# Shaping a nanobody against a PqqD family chaperone

The surface this nanobody covers combines strands, neighbouring helices and nearby loop residues, with a mix of hydrophobic and charged side chains. It belongs to the target, a PqqD family peptide modification chaperone from Rubrobacter tropicus.

Target sequence: MRKTASMDSAVVAAEDQVFSDIGGEVAILDLKGGTYYGLDAVGVRIWNLVQRPRKIVEVRDELLAEYEVDAKRCERDLLDFISALESEGLVEVTHP

Starting nanobody: QVKLQESGGGLVQPGESLTLSCAVSVRNLGDYPMGWYRQAPGKQREMVASILTELLTKYLDSVKGRFTVSRDNTKNTVKLQMNSLKPEDTAIYYCNAYNSKEPDEVDYWGQGTQVTVSS

Here is the predicted structure of the unmutated complex.
Amino acid sequence: MRKTASMDSAVVAAEDQVFSDIGGEVAILDLKGGTYYGLDAVGVRIWNLVQRPRKIVEVRDELLAEYEVDAKRCERDLLDFISALESEGLVEVTHP
Amino acid sequence: QVKLQESGGGLVQPGESLTLSCAVSVRNLGDYPMGWYRQAPGKQREMVASILTELLTKYLDSVKGRFTVSRDNTKNTVKLQMNSLKPEDTAIYYCNAYNSKEPDEVDYWGQGTQVTVSS
């Protein structure tokens, strides 16, 4: 039974991944298996935060401390991003 | 209802660049994952570049480093910058949008724009 990620869910980058940072506001994530992804600056920040297990709420709090964004918008965008990463197999999500 | 219209295709020489544009009729473009697909004669349609979220894009391996997809929500456009074009890139290019929050809703497709890279 698949659960939907929430603020209390934990997230961590999947192991068999290779990260390649080309500098600047867009980073290239080169994965084993040949699929190529781009991240913007906020996406790179989130990716770096989840290199070790984190609750999604902790990631949100870090983003709110660093960026002037609406908290509800931040939560929605963060969950959308993590869900997309999970669907691509780039992160693992653990539910409480 | 979403309507999509591609433009910017044409005939170019190998190594040249083209920019494709997709005019989008939705009022909130950021709600829709969008992408570019292509179909060469005798081949199946394949994903070229996709905006999965505002923070994450995905690319076909063979266009890695040559193509860049971007979205301008203020102009309701999605663009595909194509650099270092090769004859293998010859295809009809289609803009696509779907509602990731309503999976039973069908995808939306444009009419396509032809890109031809001479050999």

All structures and binding effects here come from computation rather than experiment. Residues are numbered sequentially along each chain, not by an antibody scheme.

At the start, the binder relies mainly on CDR2. Its T57 and Y59 form backbone hydrogen bonds with target G38 and Y36, its L56 sits among target Y37, F81, A84 and L85, and its K58 forms a salt bridge with target E88.

## The strand edge and the charged helix

What does T57N do where CDR2 meets the target's strand?

It is predicted to be neutral. Asparagine keeps the backbone pairing with target G38 but loses threonine's additional hydrogen bond to that residue, and binder L55 loses contact with target G43. Neither loss seems to matter much, and the starting design stays.

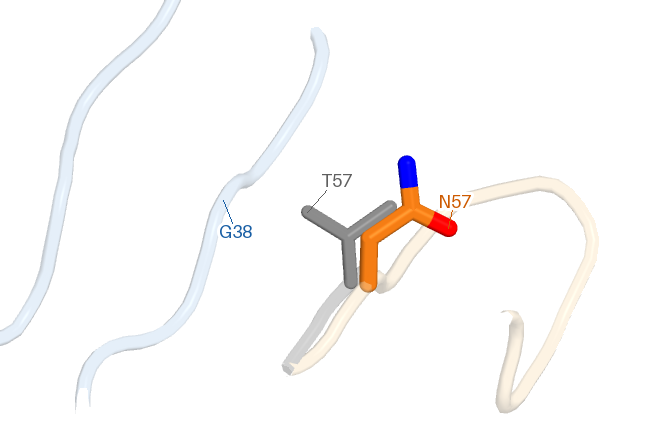
Binder mutation T57N beside target G38, with the old side chain gray, the new one orange and the target blue. The close-ups each come from a single predicted structure, whose polar contacts are dashed; the text follows the consensus of the predictions, so the two can differ.

How does K101R, in CDR3, compare with the starting design?

It ranks higher. The lysine only grazes target R76, whereas arginine forms a salt bridge with D80 on the target's helix. That pairing probably outweighs the nearby positive charge of R76 and the loss of binder L55's contact with target G43. This variant becomes the best design so far.

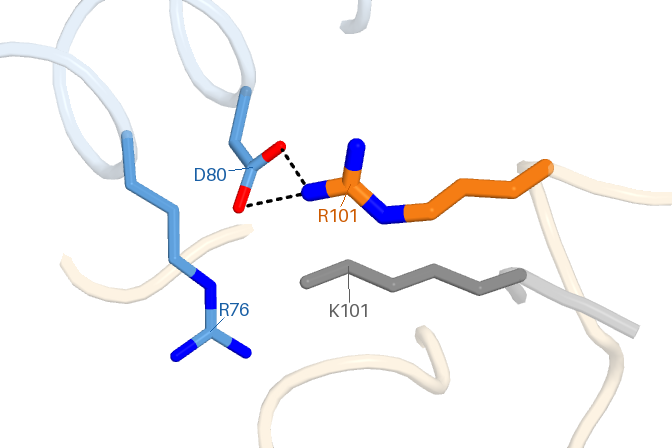
Binder mutation K101R with target R76 and D80.

What follows when E54K reverses a charge in CDR2?

Computed binding goes up, and the mutation is kept. The glutamate makes only glancing contact with target D40, while lysine lies against target D77 and forms a salt bridge with it. A positive side chain appears to suit this acidic neighbourhood.

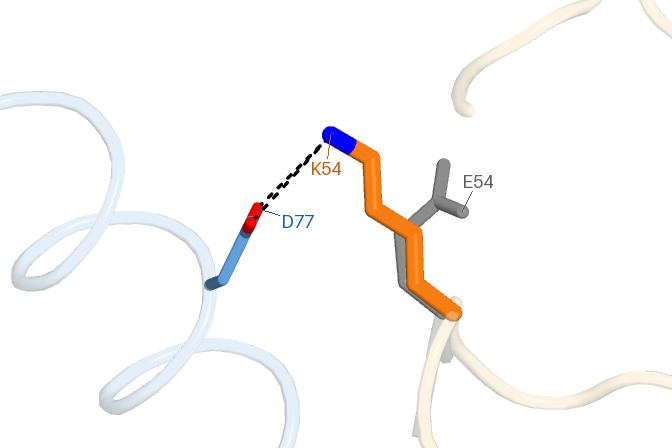
Binder mutation E54K with target D77.

## The hydrophobic patch and its surroundings

How does D31R/L56V, spanning CDR1 and CDR2, fare?

It ranks far lower than the best design so far. Binder position 31 gives up a salt bridge with target R76, and its arginine finds no steady partner. The shorter valine at 56 keeps target F81 and L85 and gains L39, but loses Y37 and A84. Either mutation could be costly, and neither is kept.

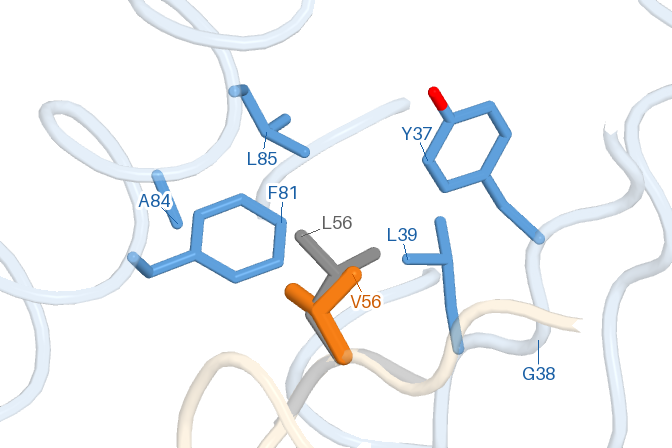
Binder mutation L56V among target Y37, L39, F81, A84 and L85.

What is expected of the CDR2 combination L52R/L56D/T57S?

It is expected to hurt greatly and is set aside. Beforehand, binder L52 touches target E88, L56 fills the hydrophobic patch, and T57 bonds to target G38. The variant cannot be placed reliably on the target, so its contacts are unknown. Burying a charged aspartate at 56 is a plausible problem, although the mutations are not tested separately.

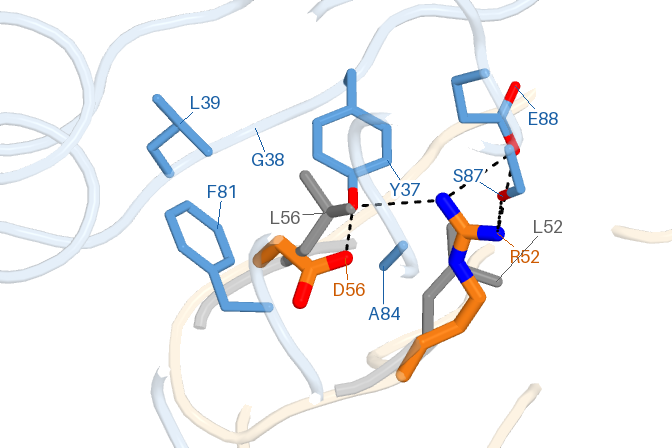
Binder mutations L56D and L52R with target Y37, F81, A84 and E88.

Does D31Y/Y59H shift the prediction?

Computed binding stays about level, so the pair is not adopted. Binder Y31 loses the salt bridge with target R76 and only brushes D77 and D80. Histidine at 59 preserves both the backbone bond and the packing with target Y36, and binder L56 gains contact with target L39. In this combination, at least, losing the bridge carries no clear net cost.

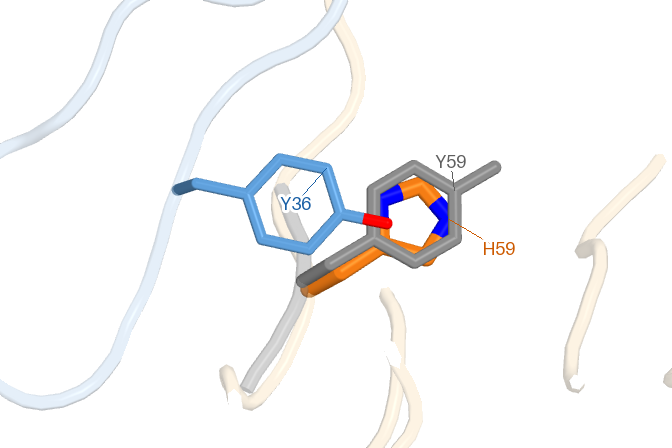
Binder mutation Y59H beside target Y36.

What happens with L56R alone?

The mutation is predicted to be strongly deleterious. Leucine nestles among target Y37, F81, A84 and L85, but with arginine no dependable binding arrangement emerges. The likely reason is that this nonpolar site cannot accommodate a long, charged side chain. Leucine stays.

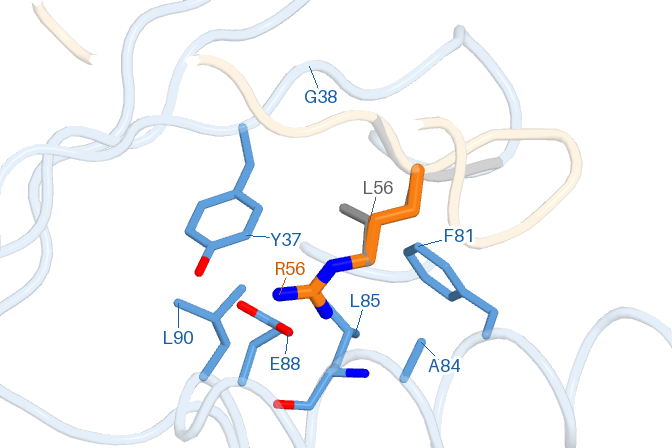
Binder mutation L56R, laid onto the earlier design's pose, with target Y37, F81, A84, L85 and E88.

Where does K54P/L56I rank?

It ranks lower and is dropped. Proline removes the salt bridge with target D77 and scarcely reaches D40, while isoleucine trades target Y37 and A84 for L39. Binder T53 also loses target D80, and binder L55 gains D40. Both the lost charge pair and the altered packing may contribute.

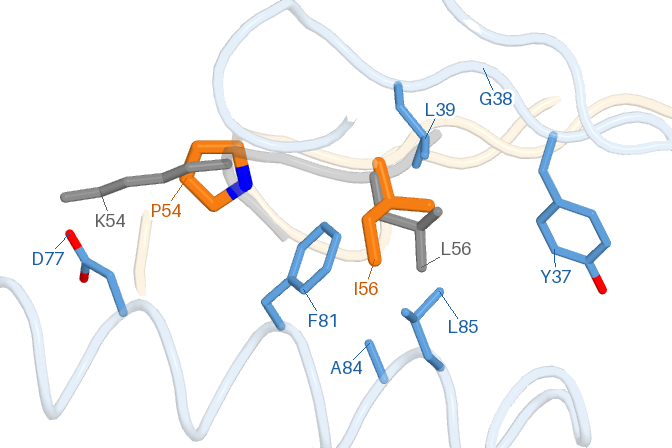
Binder mutations L56I and K54P with target Y37, L39, D77, F81 and A84.

What does Y59L change along the strand?

Very little: it is predicted to be neutral, and tyrosine is retained. Leucine keeps the backbone hydrogen bond with target Y36 but no longer rests against that residue, while binder T53 gains contact with target F81. The backbone at 59 seems to matter more than the ring.

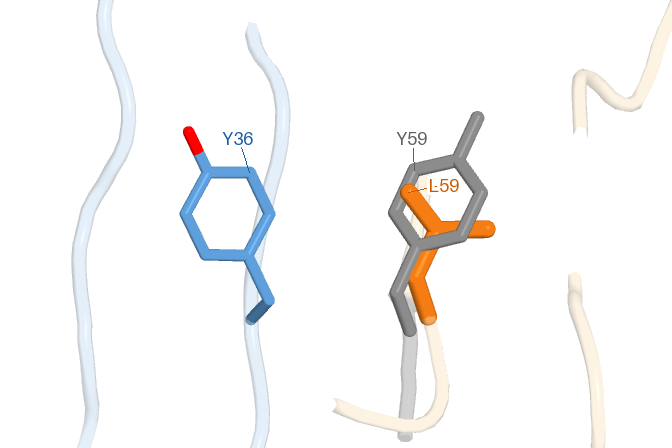
Binder mutation Y59L beside target Y36.

How does the design respond to T53W, facing the helix?

Computed binding goes down sharply. Threonine touches target D80, and tryptophan spreads across D77, D80 and F81, but binder K54 stops packing against target D77. The bulky ring may crowd its neighbour, which would explain why broader contact brings no benefit. The mutation is discarded.

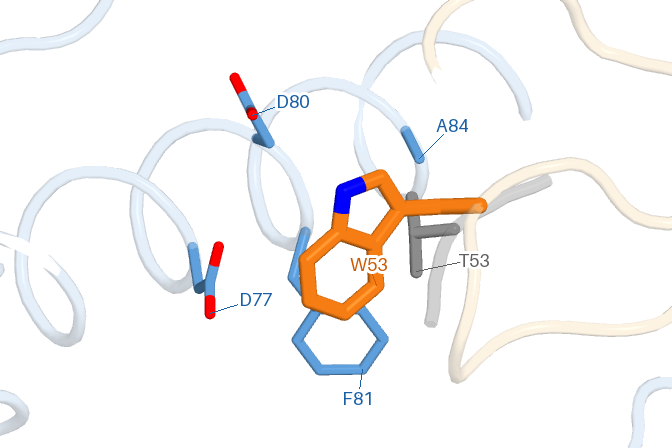
Binder mutation T53W with target D77, D80, F81 and A84.

What is the effect of L56I on its own?

It is expected to hurt, so leucine stays. Isoleucine again contacts target L39, F81 and L85 while losing Y37 and A84, and binder L55 picks up target D40. Because the two side chains are equal in size and similarly hydrophobic, shape is the likely issue. Isoleucine, like valine, branches next to the backbone, and both miss the same target residues.

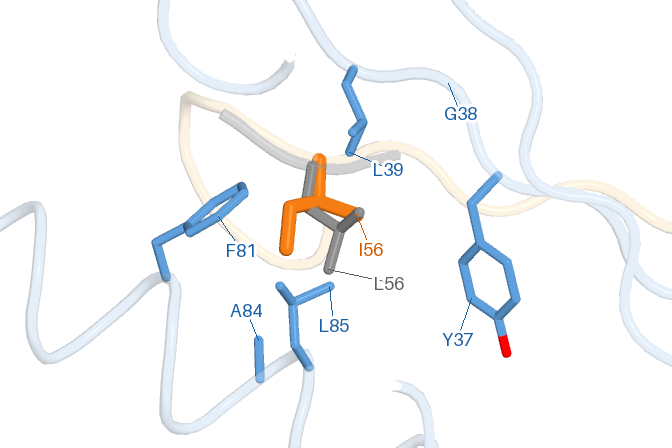
Binder mutation L56I among target Y37, L39, F81, A84 and L85.

## The polar rim of the patch

What comes of combining T53N/L55R/K58R in CDR2?

The variant ranks about the same and is not carried forward. Binder N53 contacts target F81 and A84 in place of D80. R55 keeps leucine's contacts with target V42 and F81, adds G43, and forms a backbone hydrogen bond and a salt bridge with D40. R58 repeats lysine's contacts with target T35, Y37 and E88. The contacts do not explain why these additions bring no gain.

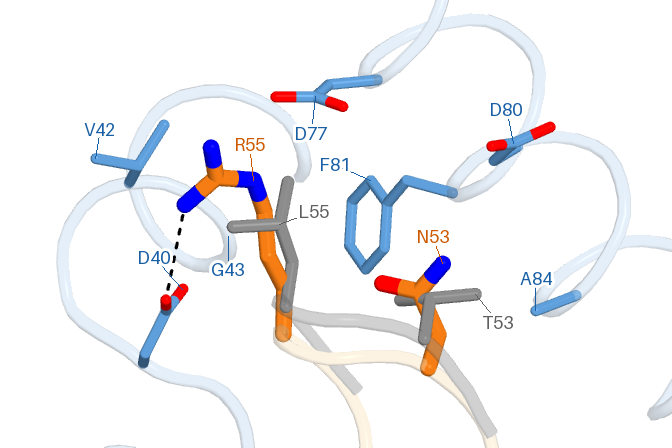
Binder mutations L55R and T53N with target D40, V42, G43, D80, F81 and A84.

How does the single CDR1 mutation D31W fare?

It is predicted to be deleterious, and aspartate stays. Tryptophan loses the salt bridge with target R76 and makes no lasting contact, although binder T53 gains target F81. The lost bridge may contribute, but the neutral D31Y/Y59H variant also lacks it, so the replacement or its accompanying mutation probably matters too.

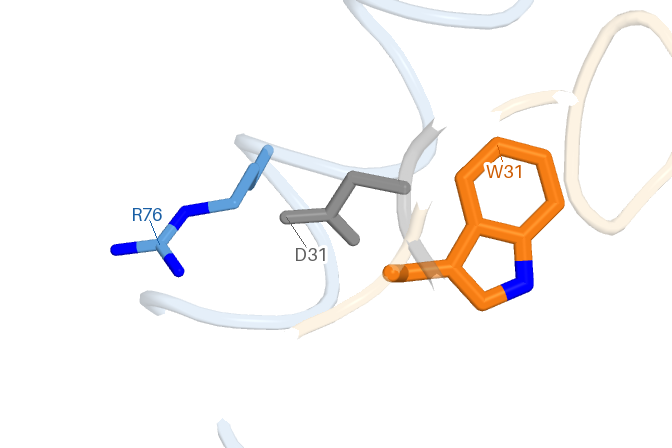
Binder mutation D31W with target R76.

What does M34A/L55R/E105R, with a mutation in each CDR, do?

Computed binding goes up, making this the best design so far. Binder R55 retains contact with target V42 and F81, adds G43 and a backbone bond to D40, and forms salt bridges with D40 and D77. Binder positions 34 and 105 have no steady target contact before or after. R55 offers the most visible explanation, but it also appears in a neutral variant, and the other mutations could act through loop shape or overall charge.

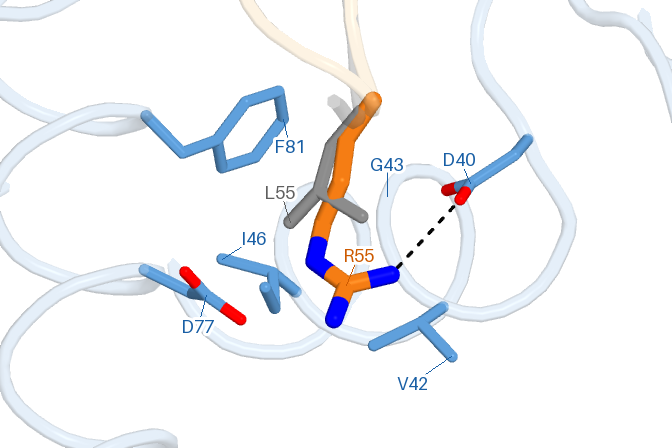
Binder mutation L55R with target D40, V42, G43, D77 and F81.

What does T53N/K58R do on this background?

The pair is predicted to be beneficial, and both mutations are kept. Threonine at 53 now only skims target D80, F81 and A84, whereas asparagine settles against F81 and A84. Binder R58 keeps the salt bridge with target E88, adds another with D30, and hydrogen-bonds to T35 and Y37. Binder M47 and D61 also gain contact with target T35, and binder L52 with target Y37.

Arginine's broad charged tip can serve more partners than lysine's, which may account for some of the gain, though neither mutation is isolated. Both also occur in the neutral T53N/L55R/K58R variant, so their value seems to depend on context.

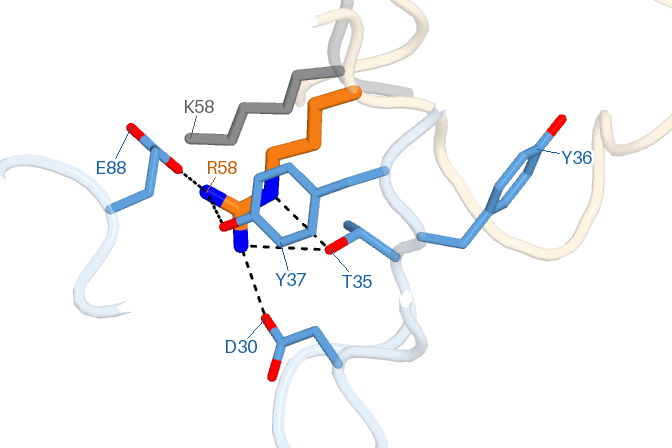
Binder mutation K58R with target D30, T35, Y37 and E88.

How does L52E/R55K/Y59F compare with the best design so far?

It ranks far lower and is rejected. Binder E52 loses contact with target Y37 and puts a negative charge beside target E88. K55 preserves arginine's contacts, while F59 keeps the backbone bond to target Y36 but loses the packing. Binder R58 also loses its bonds to target D30 and T35, and binder M47 parts from T35. Charge repulsion at 52 is a reasonable suspect, but the other mutations may share the blame.

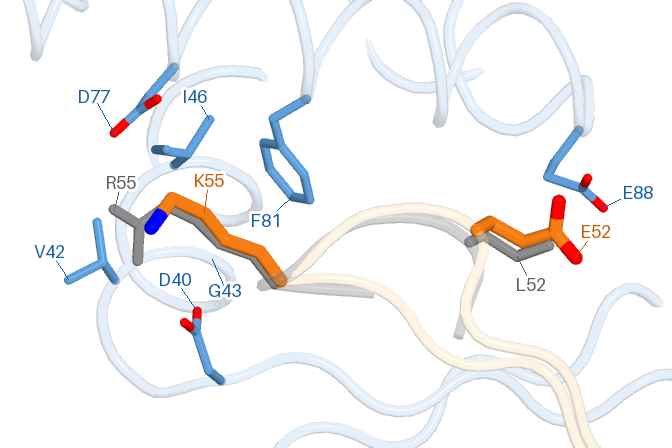
Binder mutations R55K and L52E with target D40, V42, F81 and E88.

What is the prediction for R55H?

Computed binding is essentially unchanged, so arginine remains. Histidine keeps the backbone bond with target D40 and contacts with V42 and F81, while a hydrogen bond replaces the D40 salt bridge. Contact with target G43 is lost, as is binder K54's packing against target D77. A salt bridge at 55 therefore seems dispensable when the side chain can engage D40 another way.

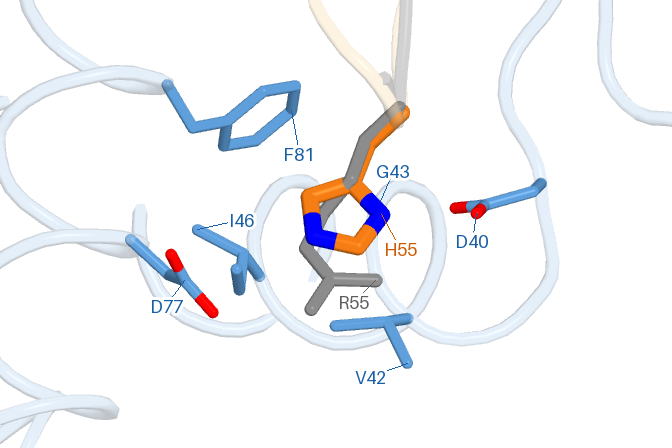
Binder mutation R55H with target D40, V42, G43, D77 and F81.

## The whole interface

The best design overall carries M34A/T53N/E54K/L55R/K58R/K101R/E105R. It ranks far higher than the start, and its interface is predicted with confidence.

Final sequence: QVKLQESGGGLVQPGESLTLSCAVSVRNLGDYPAGWYRQAPGKQREMVASILNKRLTRYLDSVKGRFTVSRDNTKNTVKLQMNSLKPEDTAIYYCNAYNSREPDRVDYWGQGTQVTVSS

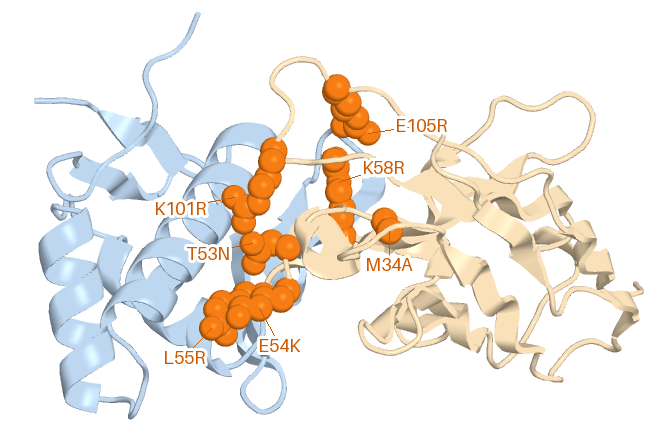
The final complex, with the target pale blue, the binder pale orange and the side chains that differ from the start as orange spheres.

The predictions favor an interface carried by CDR2 and centred on leucine at binder position 56, against target Y37, F81, A84 and L85. Backbone hydrogen bonds run alongside it, from binder positions 55, 57, 59 and 61 to target D40, G38, Y36 and G34. The side chains at 57 and 59 tolerate some change.

Around this core, the predictions favor positive side chains facing the target's acids: binder K54 with target D77, R101 with D80, and R58 with D30 and E88. Binder position 55 suits arginine or histidine, each able to bond to target D40 while lying against V42 and F81. Position 53 suits a compact residue such as threonine or asparagine.

The choices to avoid, on these predictions, are charged or beta-branched residues at binder position 56, tryptophan at 53 or 31, and probably an acid at 52, where leucine sits beside target E88.